Client: A tyrosine stands out in a loop of my target, just ahead of a helix bearing several hydrophobic side chains. The protein is a helix-turn-helix transcriptional regulator from Bacillota, possibly just one domain of it.

The target sequence is: MNIAATIIEIRKQRKMTQEDFAKLFHVTRQTVSNWENEKSYPDIKTLVEISDEFDISLDNPADH

My starting antibody Fv is: VH: EVQLLESGGGLVQPGGSLRLSCAASGFTIEDYDMSWVRQAPGKGLEWVSAILTYKGRTYYADSVKGRFTISRDNSKNTLYLQMNSLRAEDTAVYYCARFGPGGSLYLDLWGRGTLVTVSS VL: QSVLTQPPSVSAAPGQKVTISCSGSSSSIIILALSWYQQLPGTAPKLLIYDVSKRASGIPDRFSGSKSGTSATLGITGLQTGDEADYYCGTLDSIKFSFVFGGGTKLTVL

Consultant: Every structure and binding outcome here is computed, and none is measured. Numbering is sequential along each chain, with H: marking the heavy chain, L: the light chain, and no prefix the target. The starting design is the current lead until a candidate beats it.

Client: L:Leu32 in CDR-L1 lies against Lys39, Ser40 and that tyrosine, Tyr41. If L: leucine 32 to asparagine is the only difference, does binding remain the same?

Consultant: No, it is predicted to decrease. The candidate has no reliable docked position, so its contacts are unknown. A polar amide probably covers this loop less well than leucine.

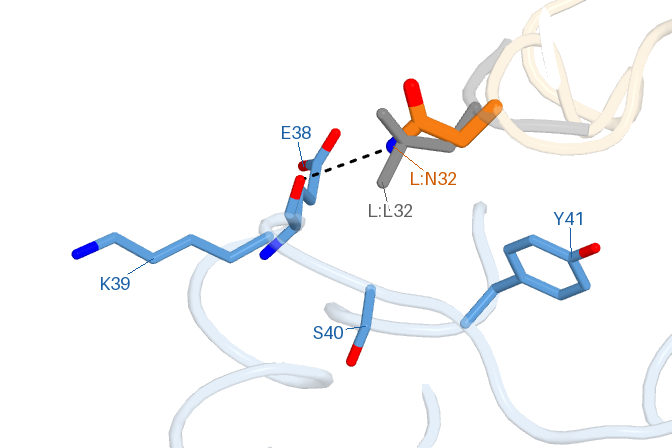
L: leucine 32 to asparagine beside Lys39, Ser40 and Tyr41, with the old side chain gray, the new one orange and target residues blue. Here and below, any dashes link polar atoms that lie close in one sampled model; the discussion ignores those that don't recur across predictions.

Client: H:Arg57 in CDR-H2 touches Val48 and forms a salt bridge with Asp52. Would H: arginine 57 to tyrosine beat the current lead?

Consultant: Probably not; they are predicted to be even. The tyrosine meets Val48, Asp52 and His64 and hydrogen-bonds to Asp52, which may offset the lost salt bridge.

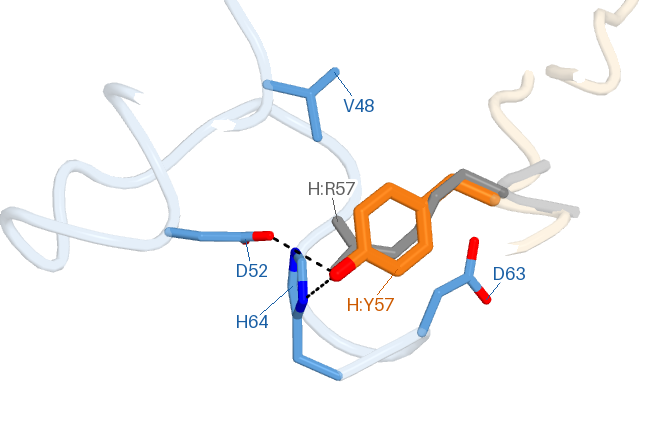
H: arginine 57 to tyrosine near Val48, Asp52 and His64.

Client: H:Asp33 in CDR-H1 only grazes Ile44. Judge H: aspartate 33 to leucine: does binding drop?

Consultant: Yes, predicted binding drops, and the complex becomes uncertain. Leucine might seem a natural partner for isoleucine, but this spot may need something smaller or more polar.

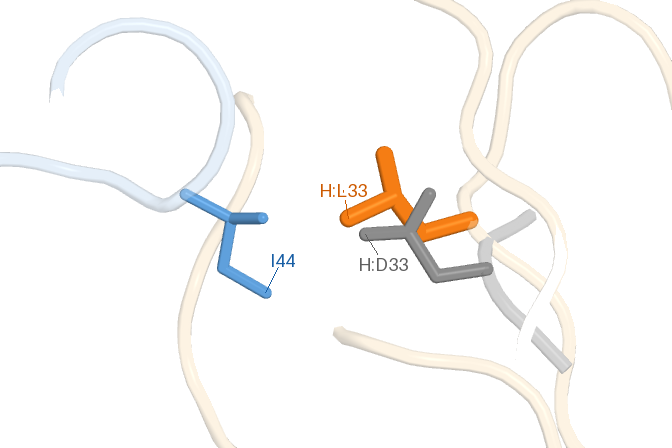
H: aspartate 33 to leucine near Ile44.

Client: L:Phe97 in CDR-L3 rests on Ile44, Leu47, Val48 and Leu58. With L: phenylalanine 97 to serine, does binding stay the same?

Consultant: No, it is expected to decrease, and no dependable binding arrangement emerges. Serine is likely too small and polar to cover that hydrophobic patch.

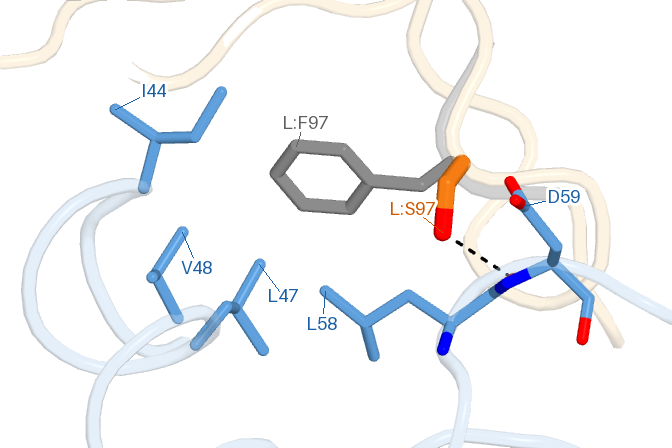
L: phenylalanine 97 to serine among Ile44, Leu47, Val48 and Leu58.

Client: H:Tyr54 in CDR-H2 lies along Lys45, Val48 and Glu49. Would H: tyrosine 54 to methionine, plus L: phenylalanine 97 to tyrosine at that hydrophobic patch, beat the current lead?

Consultant: Probably not; the prediction falls far short and leaves the placement unresolved. Losing one ring could hurt, as could burying a hydroxyl on the other, but the pair doesn't separate those effects.

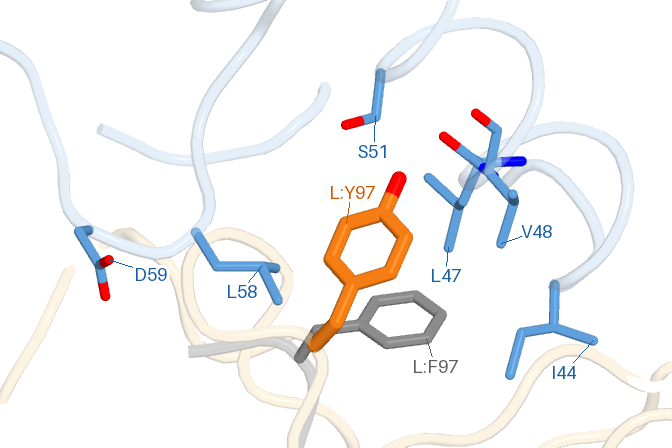
L: phenylalanine 97 to tyrosine near Ile44, Leu47, Val48 and Leu58.

Client: H:Gly103 in CDR-H3 makes a backbone-to-backbone hydrogen bond with Ile44, the residue H:Asp33 grazes. Judge H: aspartate 33 to asparagine with H: glycine 103 to asparagine: does binding drop?

Consultant: No, predicted binding climbs sharply, and this becomes the current lead. H:Asn103 keeps the backbone bond and adds packing against Asp43 and Lys45, while H:Asn33 still just brushes Ile44. The added packing, the removal of a charge near a hydrophobic residue, or both could be responsible.

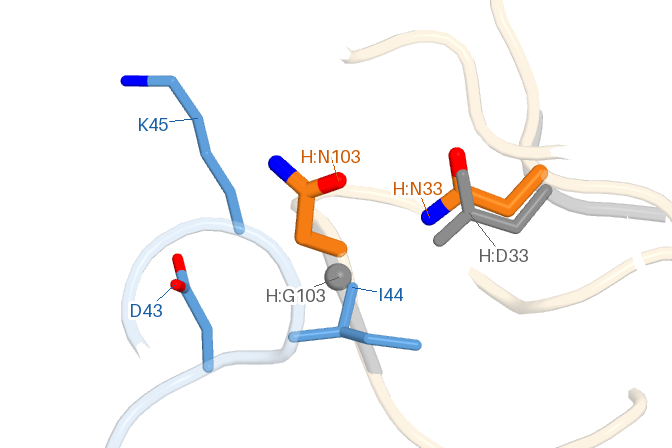
H: glycine 103 to asparagine and H: aspartate 33 to asparagine near Asp43, Ile44 and Lys45.

Client: In that same CDR, H:Gly102 skims Asp43, and H:Leu105 sits against Tyr41 and Ile44. With H: glycine 102 to phenylalanine and H: leucine 105 to methionine, does binding remain the same?

Consultant: Yes, about the same in the prediction, so neither is kept. The phenylalanine hardly engages Asp43. Methionine retains leucine's partners and reaches Asp43 and Leu47, but wider contact brings the pair no evident benefit.

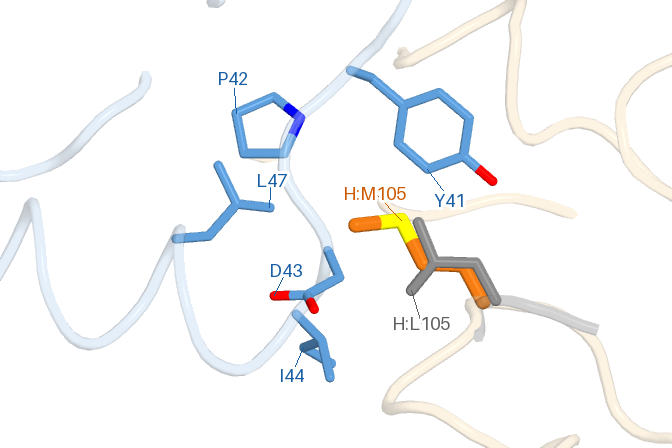
H: leucine 105 to methionine near Tyr41, Asp43, Ile44 and Leu47.

Client: Would H: tyrosine 54 to methionine alone, replacing the ring over Lys45, Val48 and Glu49, beat the current lead?

Consultant: Probably not; it is predicted to fall short. Methionine holds on to Lys45 and Val48 but loses Glu49. A broad ring seems to cover this helix face better than a flexible chain.

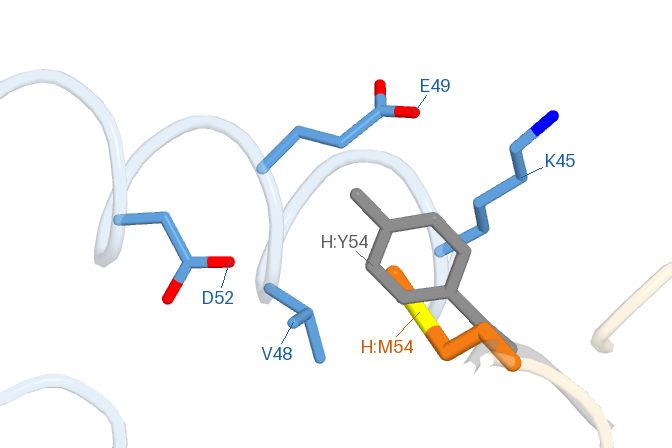
H: tyrosine 54 to methionine beside Lys45, Val48 and Glu49.

Client: H:Asn103 contacts Asp43 and Lys45 and bonds to Ile44, while L:Ser94 in CDR-L3 lightly touches Ile3 and Leu58. Judge H: asparagine 103 to glycine with L: serine 94 to alanine: does binding drop?

Consultant: Yes, computed binding drops. Glycine keeps the backbone bond but gives up the packing. Alanine only brushes Ile3, Leu47 and Leu58, and L:Ser27 picks up Asn2. Losing the asparagine side chain is a plausible cause, though alanine may contribute.

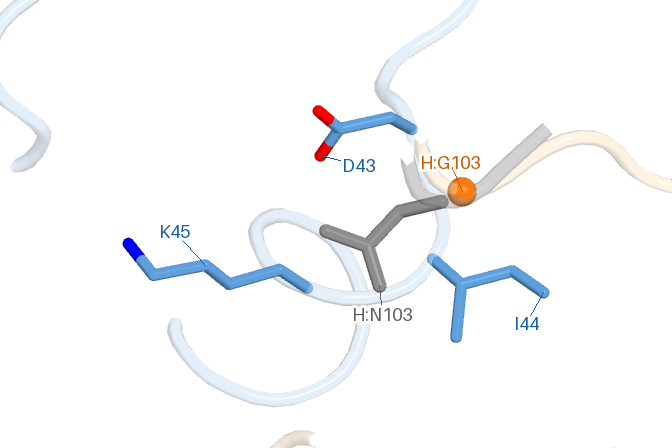
H: asparagine 103 to glycine beside Asp43, Ile44 and Lys45.

Client: H:Arg57 pairs with Asp52, and L:Ser98 in CDR-L3 has no consistent partner. With H: arginine 57 to phenylalanine and L: serine 98 to proline, is binding unchanged?

Consultant: No, it is predicted to decrease. Phenylalanine meets Val48 and Asp52, and proline meets Ile44. H:Leu52 and H:Tyr59 also gain Val48, and L:Ile30 gains Ile3. Yet phenylalanine offers Asp52 neither a charge nor a hydrogen bond, and proline may strain its loop; either could outweigh the added packing.

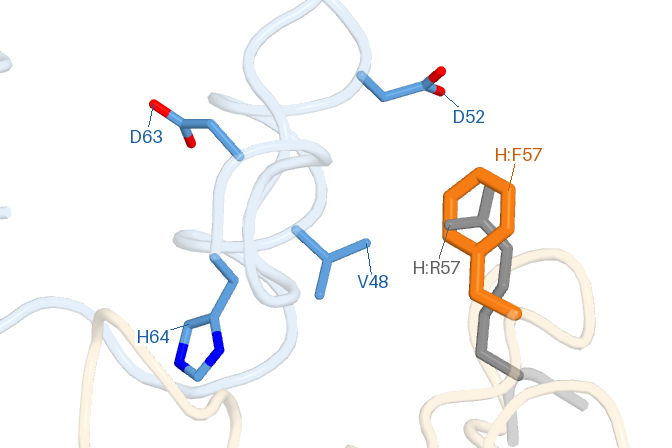
H: arginine 57 to phenylalanine near Val48 and Asp52.

Client: Would H: leucine 105 to isoleucine, at the contact with Tyr41 and Ile44, beat the current lead?

Consultant: Probably not; they are modelled as even. Isoleucine keeps the same partners, suggesting that hydrophobic bulk matters more here than exact branching.

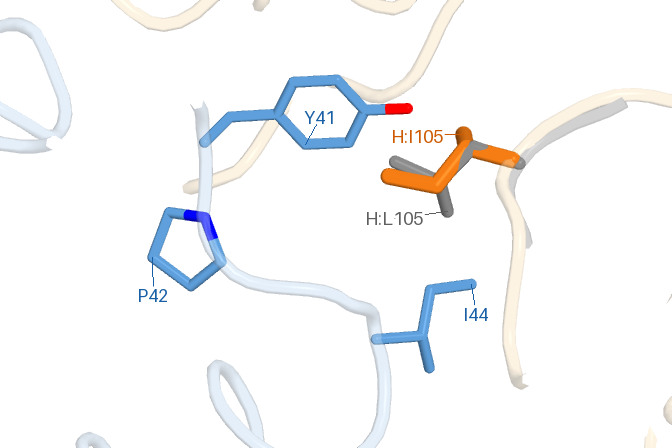
H: leucine 105 to isoleucine beside Tyr41 and Ile44.

Client: H:Thr58 in CDR-H2 makes no lasting target contact. Judge H: threonine 58 to tyrosine: does binding drop?

Consultant: No, predicted binding holds steady, and the current lead stays. The ring only skims Ala62 in the target's tail, probably too little to matter.

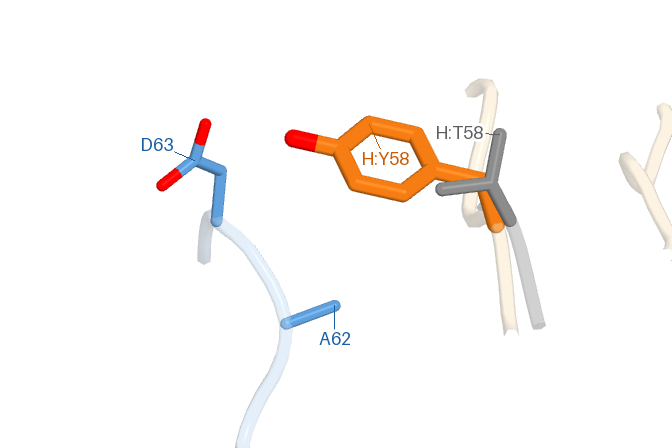
H: threonine 58 to tyrosine near Ala62 and Asp63.

Client: L:Ile30 in CDR-L1 leans on Tyr41. If L: isoleucine 30 to tyrosine is the only difference, does binding remain the same?

Consultant: No, a large decrease is predicted. The ring touches Tyr41 and Ile3, and L:Ser94 settles against Ile3, but L:Leu32 loses Lys39. Extra bulk may disturb the fit around the target loop, though the contacts don't fully explain so large a loss.

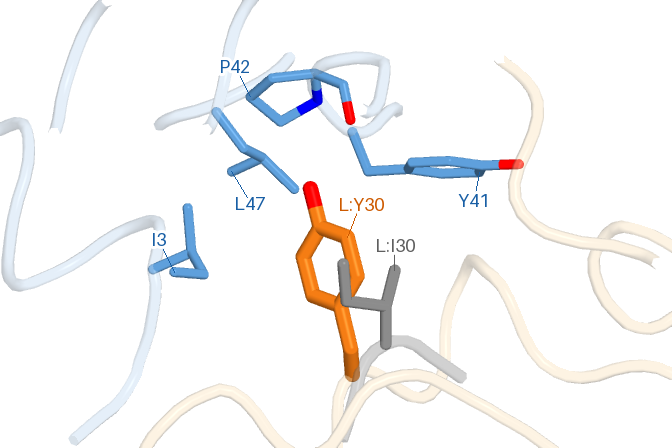
L: isoleucine 30 to tyrosine near Ile3 and Tyr41.

Client: H:Asn33 has only a glancing contact with Ile44. Would H: asparagine 33 to threonine beat the current lead?

Consultant: Probably not; it is expected to fall far short. Threonine actually sits more firmly against Ile44, so the contacts don't explain this. Together with the leucine result, it suggests the position favors asparagine's shape and polarity over closer packing.

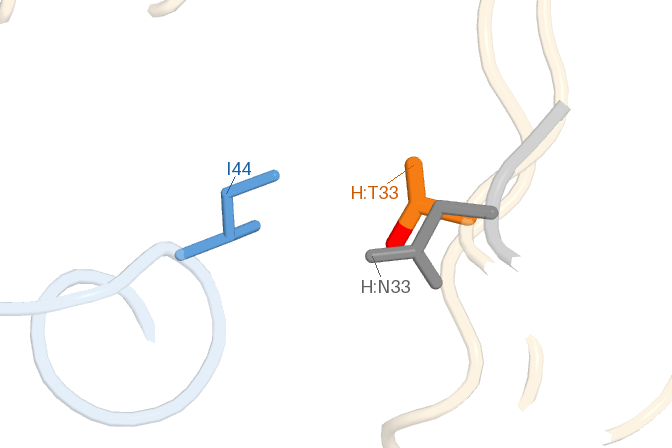
H: asparagine 33 to threonine beside Ile44.

Client: H:Tyr54 covers Lys45, Val48 and Glu49, while L:Ser27 in CDR-L1 brushes Met1 and Asn2. Judge H: tyrosine 54 to glutamate with L: serine 27 to tyrosine: does binding drop?

Consultant: Yes, steeply, in the prediction. Glutamate keeps Lys45 but loses Val48 and puts a negative charge near Glu49. L:Tyr27 remains as peripheral as serine. Repulsion and lost coverage are the likelier causes, though neither substitution is isolated.

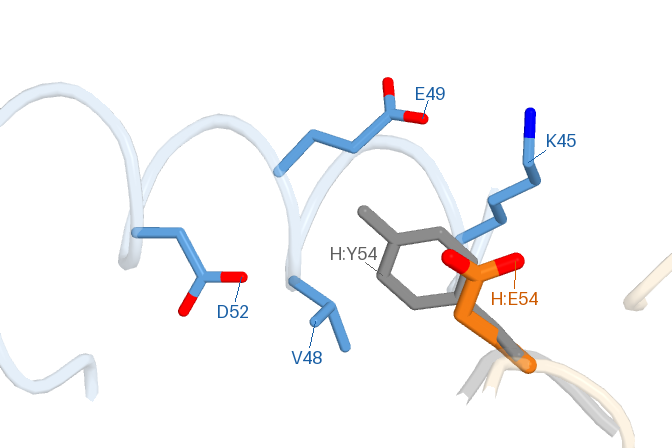
H: tyrosine 54 to glutamate near Lys45, Val48 and Glu49.

Client: L:Ser94 makes only faint contact with Ile3 and Leu58. With just L: serine 94 to phenylalanine, does binding stay the same?

Consultant: No, it is predicted to increase greatly, making this the current lead. The ring lies against Asn2, Ile3 and Thr6 at the start of the target's first helix. L:Ser27 gains Met1, while L:Leu32 loses Lys39. Phenylalanine probably buries surface that serine is too short to cover.

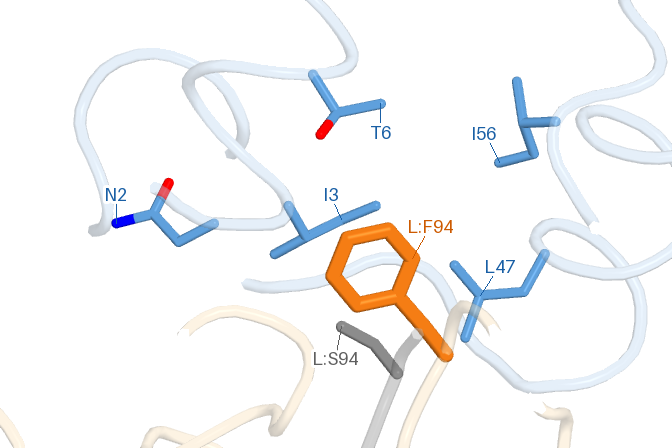
L: serine 94 to phenylalanine beside Asn2, Ile3 and Thr6.

Client: H:Thr58 has no regular partner, while H:Asn103 nestles against Asp43, Ile44 and Lys45 and makes its backbone bond. Would H: threonine 58 to valine with H: asparagine 103 to arginine beat the current lead?

Consultant: Probably not; predicted binding falls far short. Valine merely grazes Asn60, Pro61 and Ala62. Arginine keeps only Asp43, and the backbone bond to Ile44 disappears. Its length and its charge near Lys45 may unseat the loop, although valine's share is unknown.

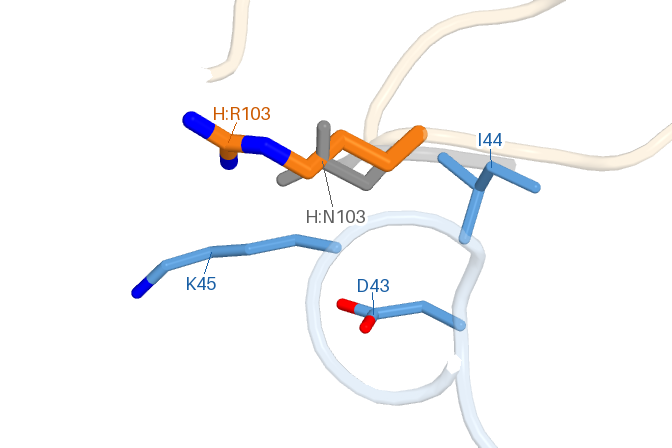
H: asparagine 103 to arginine near Asp43, Ile44 and Lys45.

Client: Which design is best overall?

Consultant: The one carrying H: aspartate 33 to asparagine, H: glycine 103 to asparagine and L: serine 94 to phenylalanine. It is predicted to bind far better than the start, with a confidently modelled interface.

Its sequence is: VH: EVQLLESGGGLVQPGGSLRLSCAASGFTIEDYNMSWVRQAPGKGLEWVSAILTYKGRTYYADSVKGRFTISRDNSKNTLYLQMNSLRAEDTAVYYCARFGPGNSLYLDLWGRGTLVTVSS VL: QSVLTQPPSVSAAPGQKVTISCSGSSSSIIILALSWYQQLPGTAPKLLIYDVSKRASGIPDRFSGSKSGTSATLGITGLQTGDEADYYCGTLDFIKFSFVFGGGTKLTVL

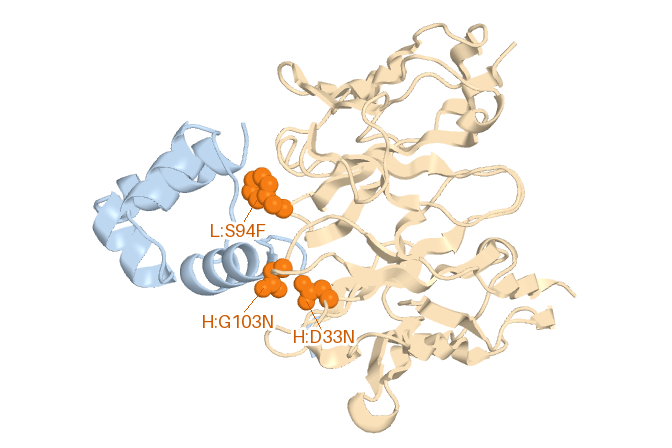
The whole final complex, with the target pale blue, the binder pale orange and side chains that differ from the start as orange spheres.

Client: So what does this target want from a binder?

Consultant: The predictions favor hydrophobic cover centered on Tyr41 and Ile44. That means aliphatic side chains at L:30, L:32 and H:105, with some latitude at H:105, and phenylalanine at L:97 over Ile44, Leu47 and Val48. They favor another phenylalanine at L:94 against Ile3, and tyrosine at H:54 across Lys45, Val48 and Glu49.

Among polar residues, they favor asparagine at H:33 and H:103, with the backbone bond to Ile44 intact, and a salt bridge or hydrogen bond from H:57 to Asp52.

They argue against small polar residues at L:32 or L:97, tyrosine at L:30, and leucine or threonine at H:33. Less certainly, since these come from paired substitutions, they disfavor an acid near Glu49 and arginine at H:103. Extra contacts alone are no guarantee of better predicted binding.